Q: What chemical problem does this site on the heavy metal-binding domain-containing protein from Tessaracoccus pose for a nanobody?

A: It combines a largely nonpolar helix face, interrupted by an aspartate, with a strand whose backbone offers hydrogen bonds. A binder has to cover the greasy parts without stranding the polar ones. All structures and binding effects here are computed predictions, not measurements.

Q: Here are the sequences, each numbered sequentially rather than by an antibody scheme.

Target: MTVPHPGPPAGPGPLPRPRPRPISPQPQRDIEPRRPSFVSYPVTVATTEFIPGREVVAVIGMVMGVATRPGDLAHNPEMAFIATAARQDAVGAMVLQAREAGADAVVGVRFDSGKLSEAVTELMAYGTAVRLRPL

Starting nanobody: QVQLVESGGGLVQAGGSLRLSCAASGITSSINNMGWYRQAPGKERELVAGIFVFSGNTYYADSVKGRFTISRDNAKNTVYLQMNSLKPEDTAVYYCAAFVFTRGAKFYWGQGTQVTVSS

Co-folded model of the target and the binder:
Amino acid sequence: MTVPHPGPPAGPGPLPRPRPRPISPQPQRDIEPRRPSFVSYPVTVATTEFIPGREVVAVIGMVMGVATRPGDLAHNPEMAFIATAARQDAVGAMVLQAREAGADAVVGVRFDSGKLSEAVTELMAYGTAVRLRPL
Amino acid sequence: QVQLVESGGGLVQAGGSLRLSCAASGITSSINNMGWYRQAPGKERELVAGIFVFSGNTYYADSVKGRFTISRDNAKNTVYLQMNSLKPEDTAVYYCAAFVFTRGAKFYWGQGTQVTVSS
């Protein structure tokens, strides 16, 4: 007679500790490229169409924000940082538009980009400004 | 509308320094990013440095990184370009630019200021 084995309870496993940093600092000119950091916005921003624990009660409309970045990043050691920072600022501009419209959040956030010139790329963030209530 | 007024250009010897200023006025609350561009005779206008207004992050053309510093006065809508270790290759007309998104996307340009770096 086999009895189904109840799954073990989820237990706290030890989290890996960060390893110590390498032993020596690099020369001043030989710095690591900057990495983008998490940006907190004054209005909730999500790529999903819903926000857990909240209910969408109105769609205000589409909102968008635009920023520019250099068009020629292929040989820039900070290419990833610049490209990401530009998108974060496009989101910032979109959020300010949404906030002015009275939104509680922007959902379904997406990006689009286009060449303005050889030297300048336009980056657009867009999404749906919504009003929410708690569930 | 946004108006941009540049100052600080001039003649300087190689290895010298100059500081450019660009004051923005008008409907400045809609400026998304500002930057400096330059155009040498017979060349396309190229990016020198930029600053994102929302985050304050800065970026540079590789040719000026480590020598030029862009900064912004948060209270005055003024951007600066500190140019150190100038080279003759830096000779150009320097333009301030502001990118504005209100009803649509628009660049505003300053009048340009000449920077001449002599050998």
């Amino acid at each position: 007679m086999t009895v189904p084995h109840p799954g073990p309870p989820a237990g706290p496993g030890p989290l890996p500790r960060p390893r110590p940093r390498p032993i020596s600092p690099q020369p001043q000119r030989d710095i690591e490229p900057r990495r983008p950091s998490f940006v907190s916005y004054p209005v909730t921003v999500a790529t999903t169409e819903f926000i857990p624990g909240r209910e969408v009660v109105a769609v205000i409309g589409m909102v968008m924000g635009v920023a520019t970045r250099p068009g020629d990043l292929a040989h820039n050691p900070e290419m990833a940082f610049i490209a990401t920072a530009a998108r974060q600022d496009a989101v910032g501009a979109m959020v300010l538009q949404a906030r002015e419209a009275g939104a509680d959040a922007v959902v379904g956030v997406r990006f689009d980009s286009g060449k303005l010139s050889e030297a300048v790329t336009e980056l657009m963030a867009y999404g749906t400004a919504v009003r929410l209530r708690p569930l | 509308q946004v108006q941009l007024v540049e100052s600080g250009g001039g003649l300087v010897q190689a290895g010298g320094s100059l500081r450019l200023s660009c004051a923005a006025s008008g409907i400045t609350s809609s400026i998304n990013n500002m930057g400096w561009y330059r155009q040498a005779p017979g060349k396309e206008r190229e990016l020198v440095a930029g600053i994102f207004v929302f985050s304050g992050n800065t970026y540079y053309a590789d040719s000026v990184k480590g020598r030029f510093t862009i900064s912004r006065d948060n209270a005055k809508n003024t951007v600066y370009l500190q140019m150190n270790s100038l080279k003759p290759e830096d000779t150009a007309v320097y333009y301030c630019a502001a990118f504005v998104f209100t009803r649509g996307a628009k660049f505003y340009w300053g009048q340009g200021t000449q920077v001449t770096v002599s050998s």

What does V53N+F54Q+S55V in the nanobody's CDR2 do?

A: It is predicted to be very damaging, and no reliable pose emerges. The substitutions remove F54's ring from target Y41, G92 and L96, and S55's hydroxyl from target D89. Either loss could matter.

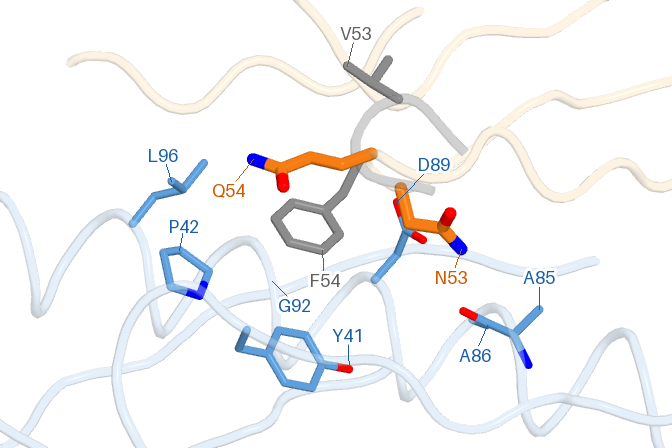
F54Q and V53N overlaid on the earlier pose near D89 and L96, with old side chains gray, new ones orange and target residues blue. Each close-up shows one of several predicted models, with close polar atoms joined by dashes; the text goes by what most predictions agree on, which may be fewer bonds.

Q: And N57S+Y59D, also in CDR2?

A: Predicted affinity is much lower, with no dependable pose. In the start, N57 rests on target F81 and A85, and Y59 on P70 and I82. A carboxylate probably suits that nonpolar patch poorly.

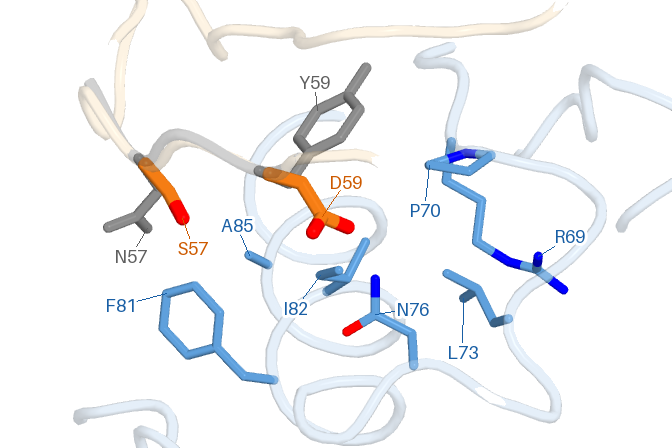
Y59D and N57S on the earlier pose, beside target P70, F81 and I82.

Q: What about V53R+Y59P+F107Y, reaching into CDR3?

A: This candidate is far inferior by the score and cannot be placed confidently. V53 only grazes target D89, while F107 covers T68, L116 and V120. Proline removes Y59's ring and constrains the backbone, but the blame cannot be assigned.

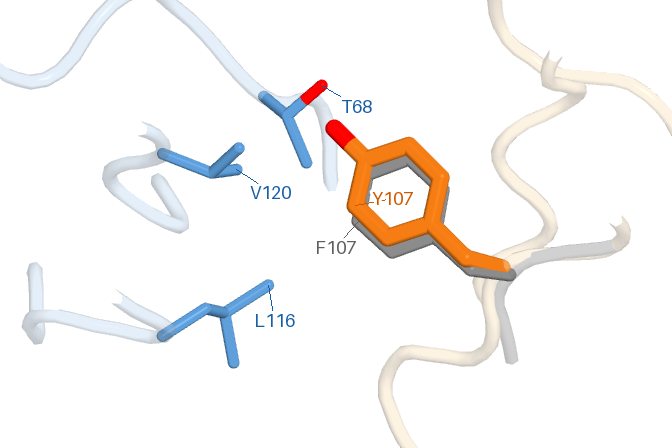
F107Y on the earlier pose, near target T68, L116 and V120.

Q: How does F54W+F99A+F101R fare?

A: The predicted effect is negative, and the pose is uncertain. F99 and F101 originally cover the target strand between M64 and T68. Shrinking one and charging the other may weaken that cover.

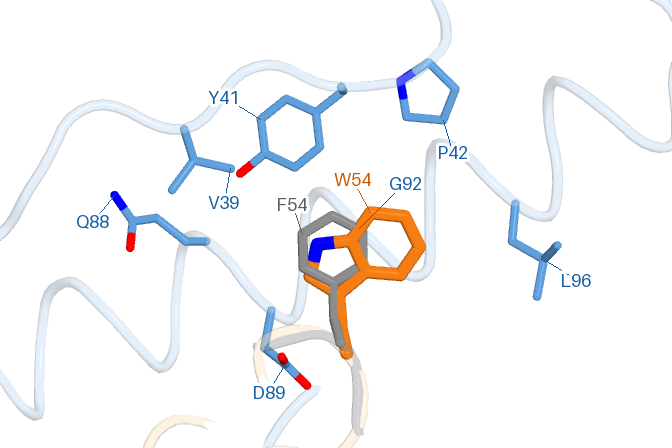
F54W near target Y41, D89 and L96.

Q: And N33L+S55T+F101L, spanning all three CDRs?

A: It is much less likely to bind, by the model, which finds no convincing pose. N33 hydrogen-bonds to target T68's side chain and backbone, something a leucine side chain cannot do. That is one possible cause.

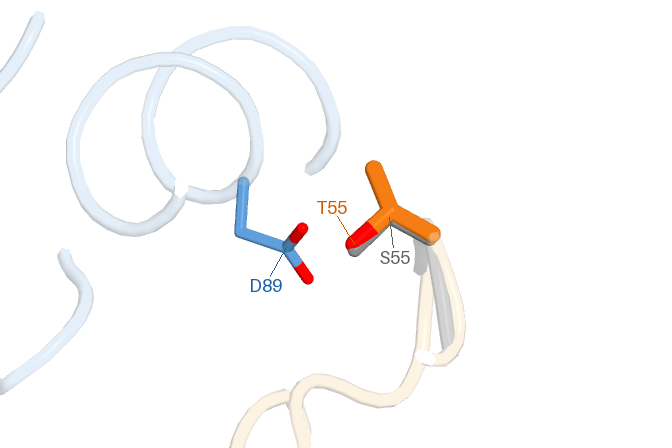
S55T on the earlier pose, beside target D89.

Q: What comes of F52Y+V53R+F101Q?

A: It is predicted to be advantageous and becomes the running best. Y52 keeps the ring against target A85, A86 and D89 and adds a hydrogen bond to T68's backbone. R53 bonds to D89 through its own backbone, with no salt bridge evident. Where F101 only packed, Q101 also hydrogen-bonds to the backbone of target M64 and V66.

F54 trades target Y41 for A93, and S55 loses its side-chain bond to D89. The new hydrogen bonds plausibly outweigh that loss, though the three substitutions share the credit.

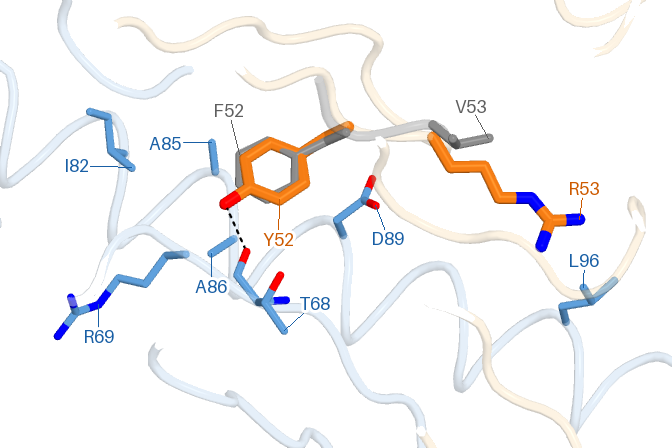
F52Y and V53R near target T68, A85, A86 and D89.

Q: On that design, what does S55T+N57S+F99L do?

A: Predicted affinity is much higher, so all three carry forward. T55 keeps the backbone bond to target D89 and adds packing on V39. S57 retains target F81 but leaves A85, and L99 covers V66, A67 and T68 as phenylalanine did. Framework Y37 gains target A119.

Smaller side chains at 57 and 99 may let the surfaces settle together. S55T and N57S both appeared in poorer candidates, so their context evidently matters.

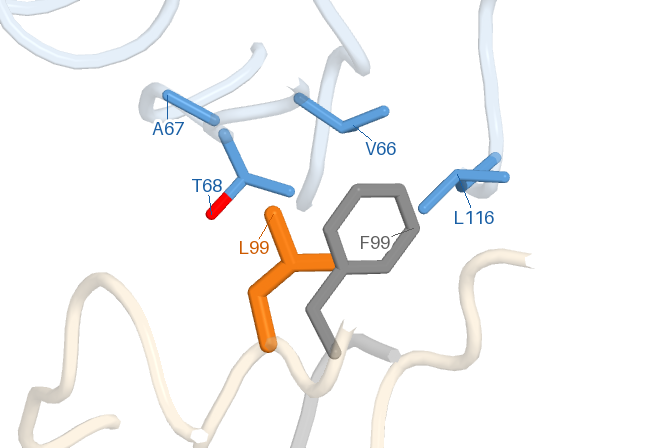
F99L against target V66, A67 and T68.

Q: What about S57D+F107Q?

A: It is superior by the score and becomes the running best. D57 still lies against target F81, while Q107 gives up phenylalanine's packing and merely brushes T68 and V120. These contacts do not explain the gain.

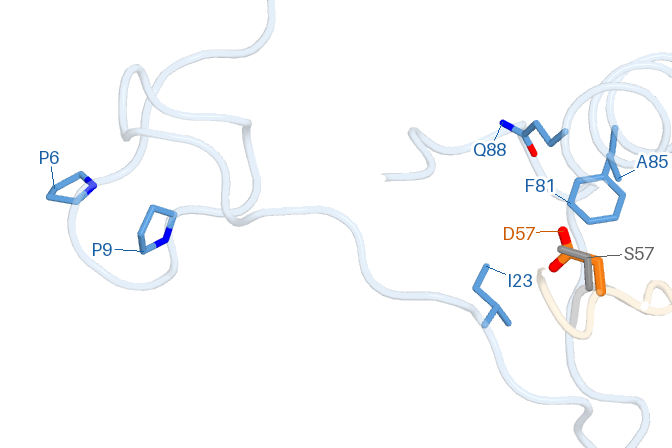
S57D near target F81, A85 and Q88.

Q: And Y52F+F54W+L99A?

A: The predicted effect is negative, and the pose shifts. F52 loses the bond to target T68, and A99 no longer reaches V66. W54 gains target P42 and a bond to G92's backbone, but leaves A93 and L96. New bonds from nanobody N32 and Q107 apparently do not compensate.

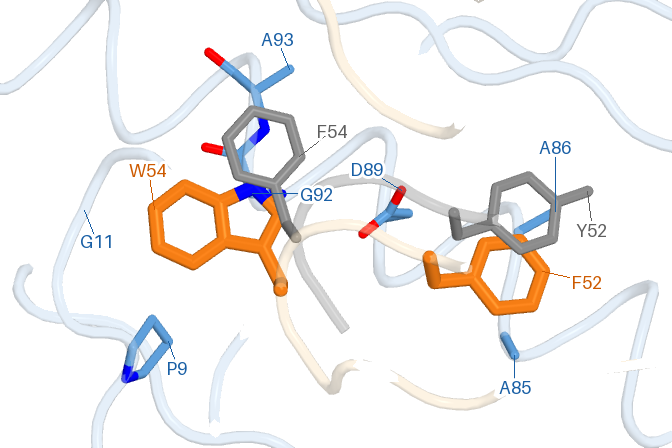
F54W and Y52F near target A86, D89 and G92.

Q: How does R53V+Q101L compare?

A: It is predicted to be severely damaging. V53 loses the backbone bond to target D89, and L101 forfeits both bonds to the strand, only skimming V66 and A93. F54 slips from target D89 and A93 toward Y41, and nanobody K65 comes near the like-charged target R34. Nonpolar side chains seem poor replacements for this pair.

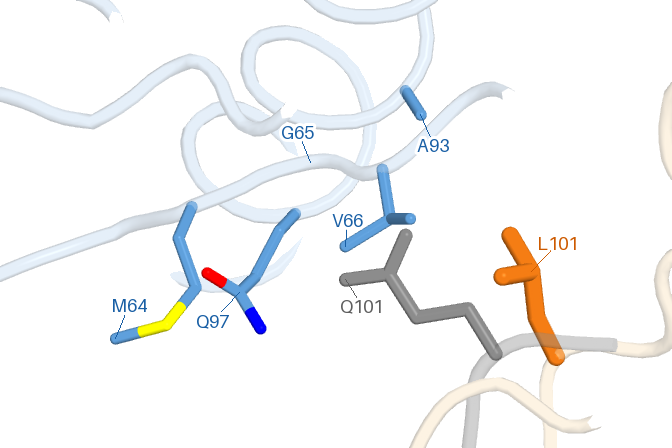
Q101L beside target M64, G65 and V66.

Q: What of N33L+F54G+Q101F?

A: Predicted affinity is far lower, without a trustworthy pose. The candidate removes the side chains that bond to target T68, M64 and V66, along with the ring covering G92, A93 and L96. Strand and helix probably both suffer.

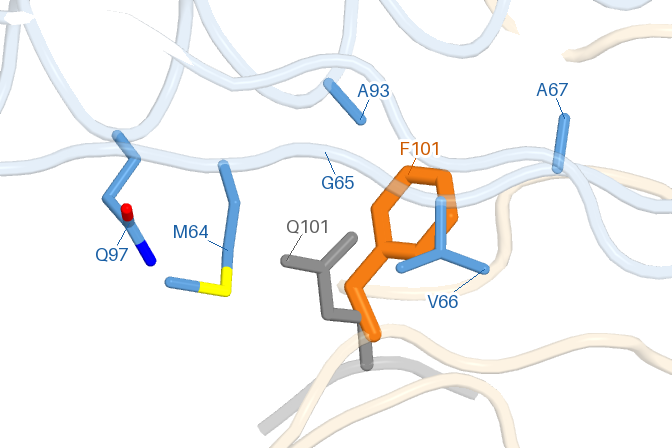
Q101F on the earlier pose, near target M64 and V66.

Q: And T55H+Y59Q?

A: By the model it is much less likely to bind, and its placement is unresolved. In the running best, T55 sits against target Q88 and bonds to D89. Histidine may crowd that spot, while glutamine removes the ring from P70 and I82.

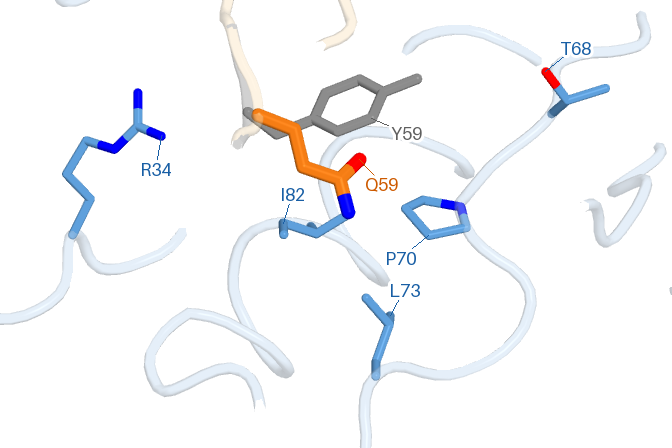
Y59Q on the earlier pose, near target P70 and I82.

Q: What does Y52D+R53Y do?

A: The predicted effect is strongly negative, with no credible pose. Aspartate replaces a ring lying on target A85, A86 and D89, so it may both leave a gap and repel D89. Y53's share is unknown.

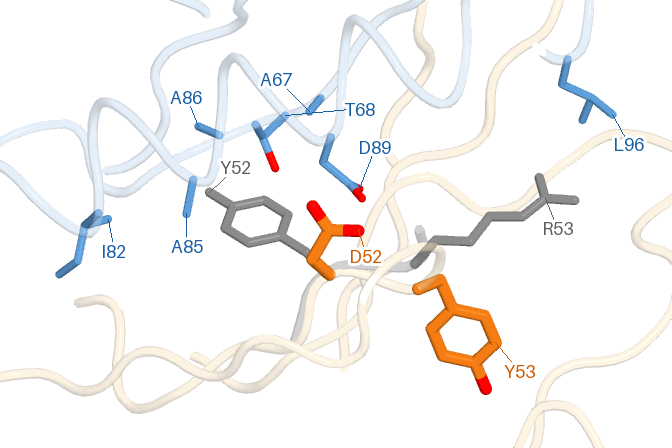
Y52D and R53Y on the earlier pose, near target A86 and D89.

Q: And R53M+Y59P?

A: It is inferior by the score, with a shifted pose. M53 loses the bond to target D89, and P59 keeps I82 but not P70. As with V53, F54 moves toward target Y41, suggesting that arginine helps position this loop.

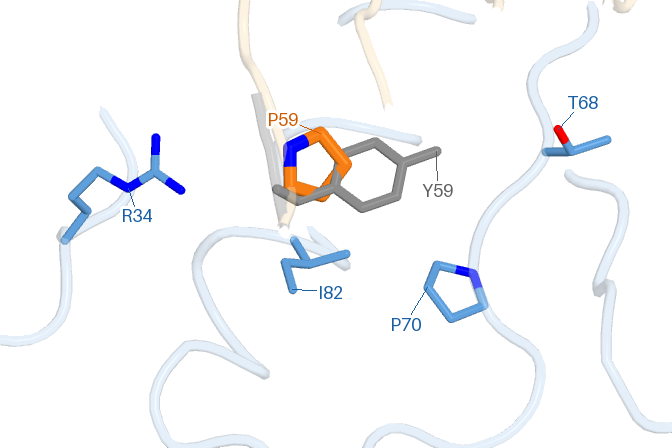
Y59P near target P70 and I82.

Q: What about F54W+Y59W?

A: Predicted affinity drops steeply. W54 gains target P42 and loses A93, while W59 keeps P70 and I82. The pose shifts, breaking backbone bonds from nanobody T55 to target D89 and from Y60 to N76. The bulkier rings may displace their neighbours.

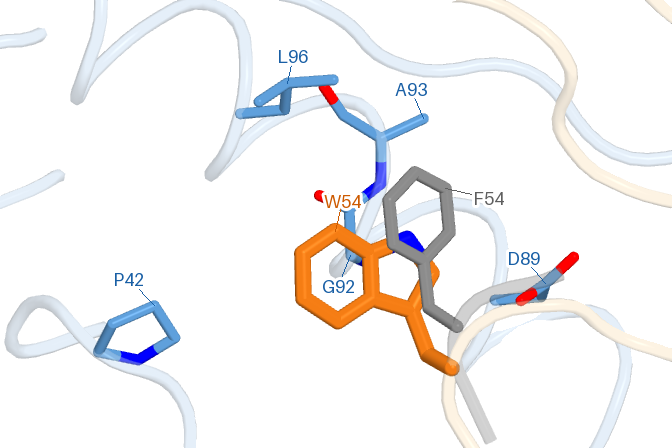
F54W among target P42, D89, G92 and L96.

Q: And N32Y+N33D in CDR1, plus T58V in CDR2?

A: That is predicted to be damaging. Y32 exchanges a bond to target V66's backbone for packing on A93. D33 keeps both T68 bonds but puts negative charge near target D89, while V58 preserves the backbone bond to R34. The pose moves and Q101 loses its strand bonds, which probably contributes.

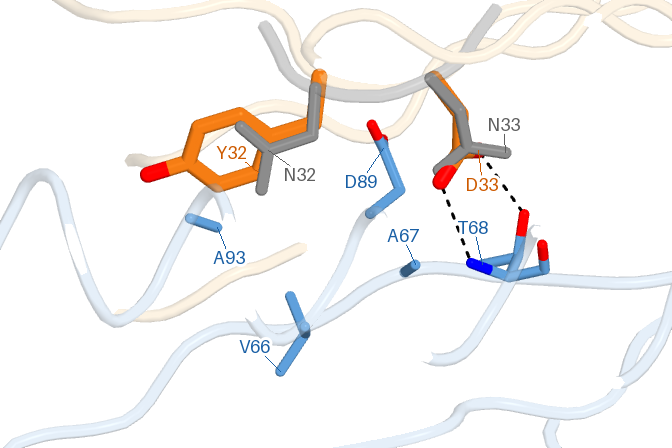
N33D and N32Y near target V66, T68, D89 and A93.

Q: Which design comes out best overall?

A: The one reached with S57D+F107Q. Relative to the start, it carries F52Y+V53R+S55T+N57D+F99L+F101Q+F107Q, with much higher predicted affinity and a confidently modelled interface.

Final nanobody: QVQLVESGGGLVQAGGSLRLSCAASGITSSINNMGWYRQAPGKERELVAGIYRFTGDTYYADSVKGRFTISRDNAKNTVYLQMNSLKPEDTAVYYCAALVQTRGAKQYWGQGTQVTVSS

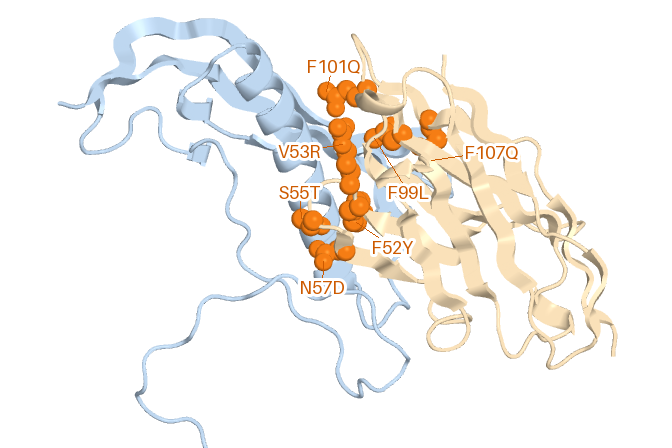
The final complex, with the target pale blue, the nanobody pale orange and side chains that differ from the start as orange spheres.

Q: What does this target want from a binder?

A: Substitutions always came in groups, so single-position preferences are inferences. Along target M64 to T68, the predictions favor hydrogen-bonding side chains at nanobody N32, N33, Y52 and Q101, with L99 supplying nonpolar cover. Around target D89, they favor the backbone bonds of R53, F54 and T55, with F54's ring on G92, A93 and L96. They also favor Y59 on target P70 and I82, and a small polar residue at 57, while 107 needs no ring.

They argue against tryptophan at 54, replacing Y59, nonpolar residues at 33 or 101, and acids at 33 or 52, close to target D89.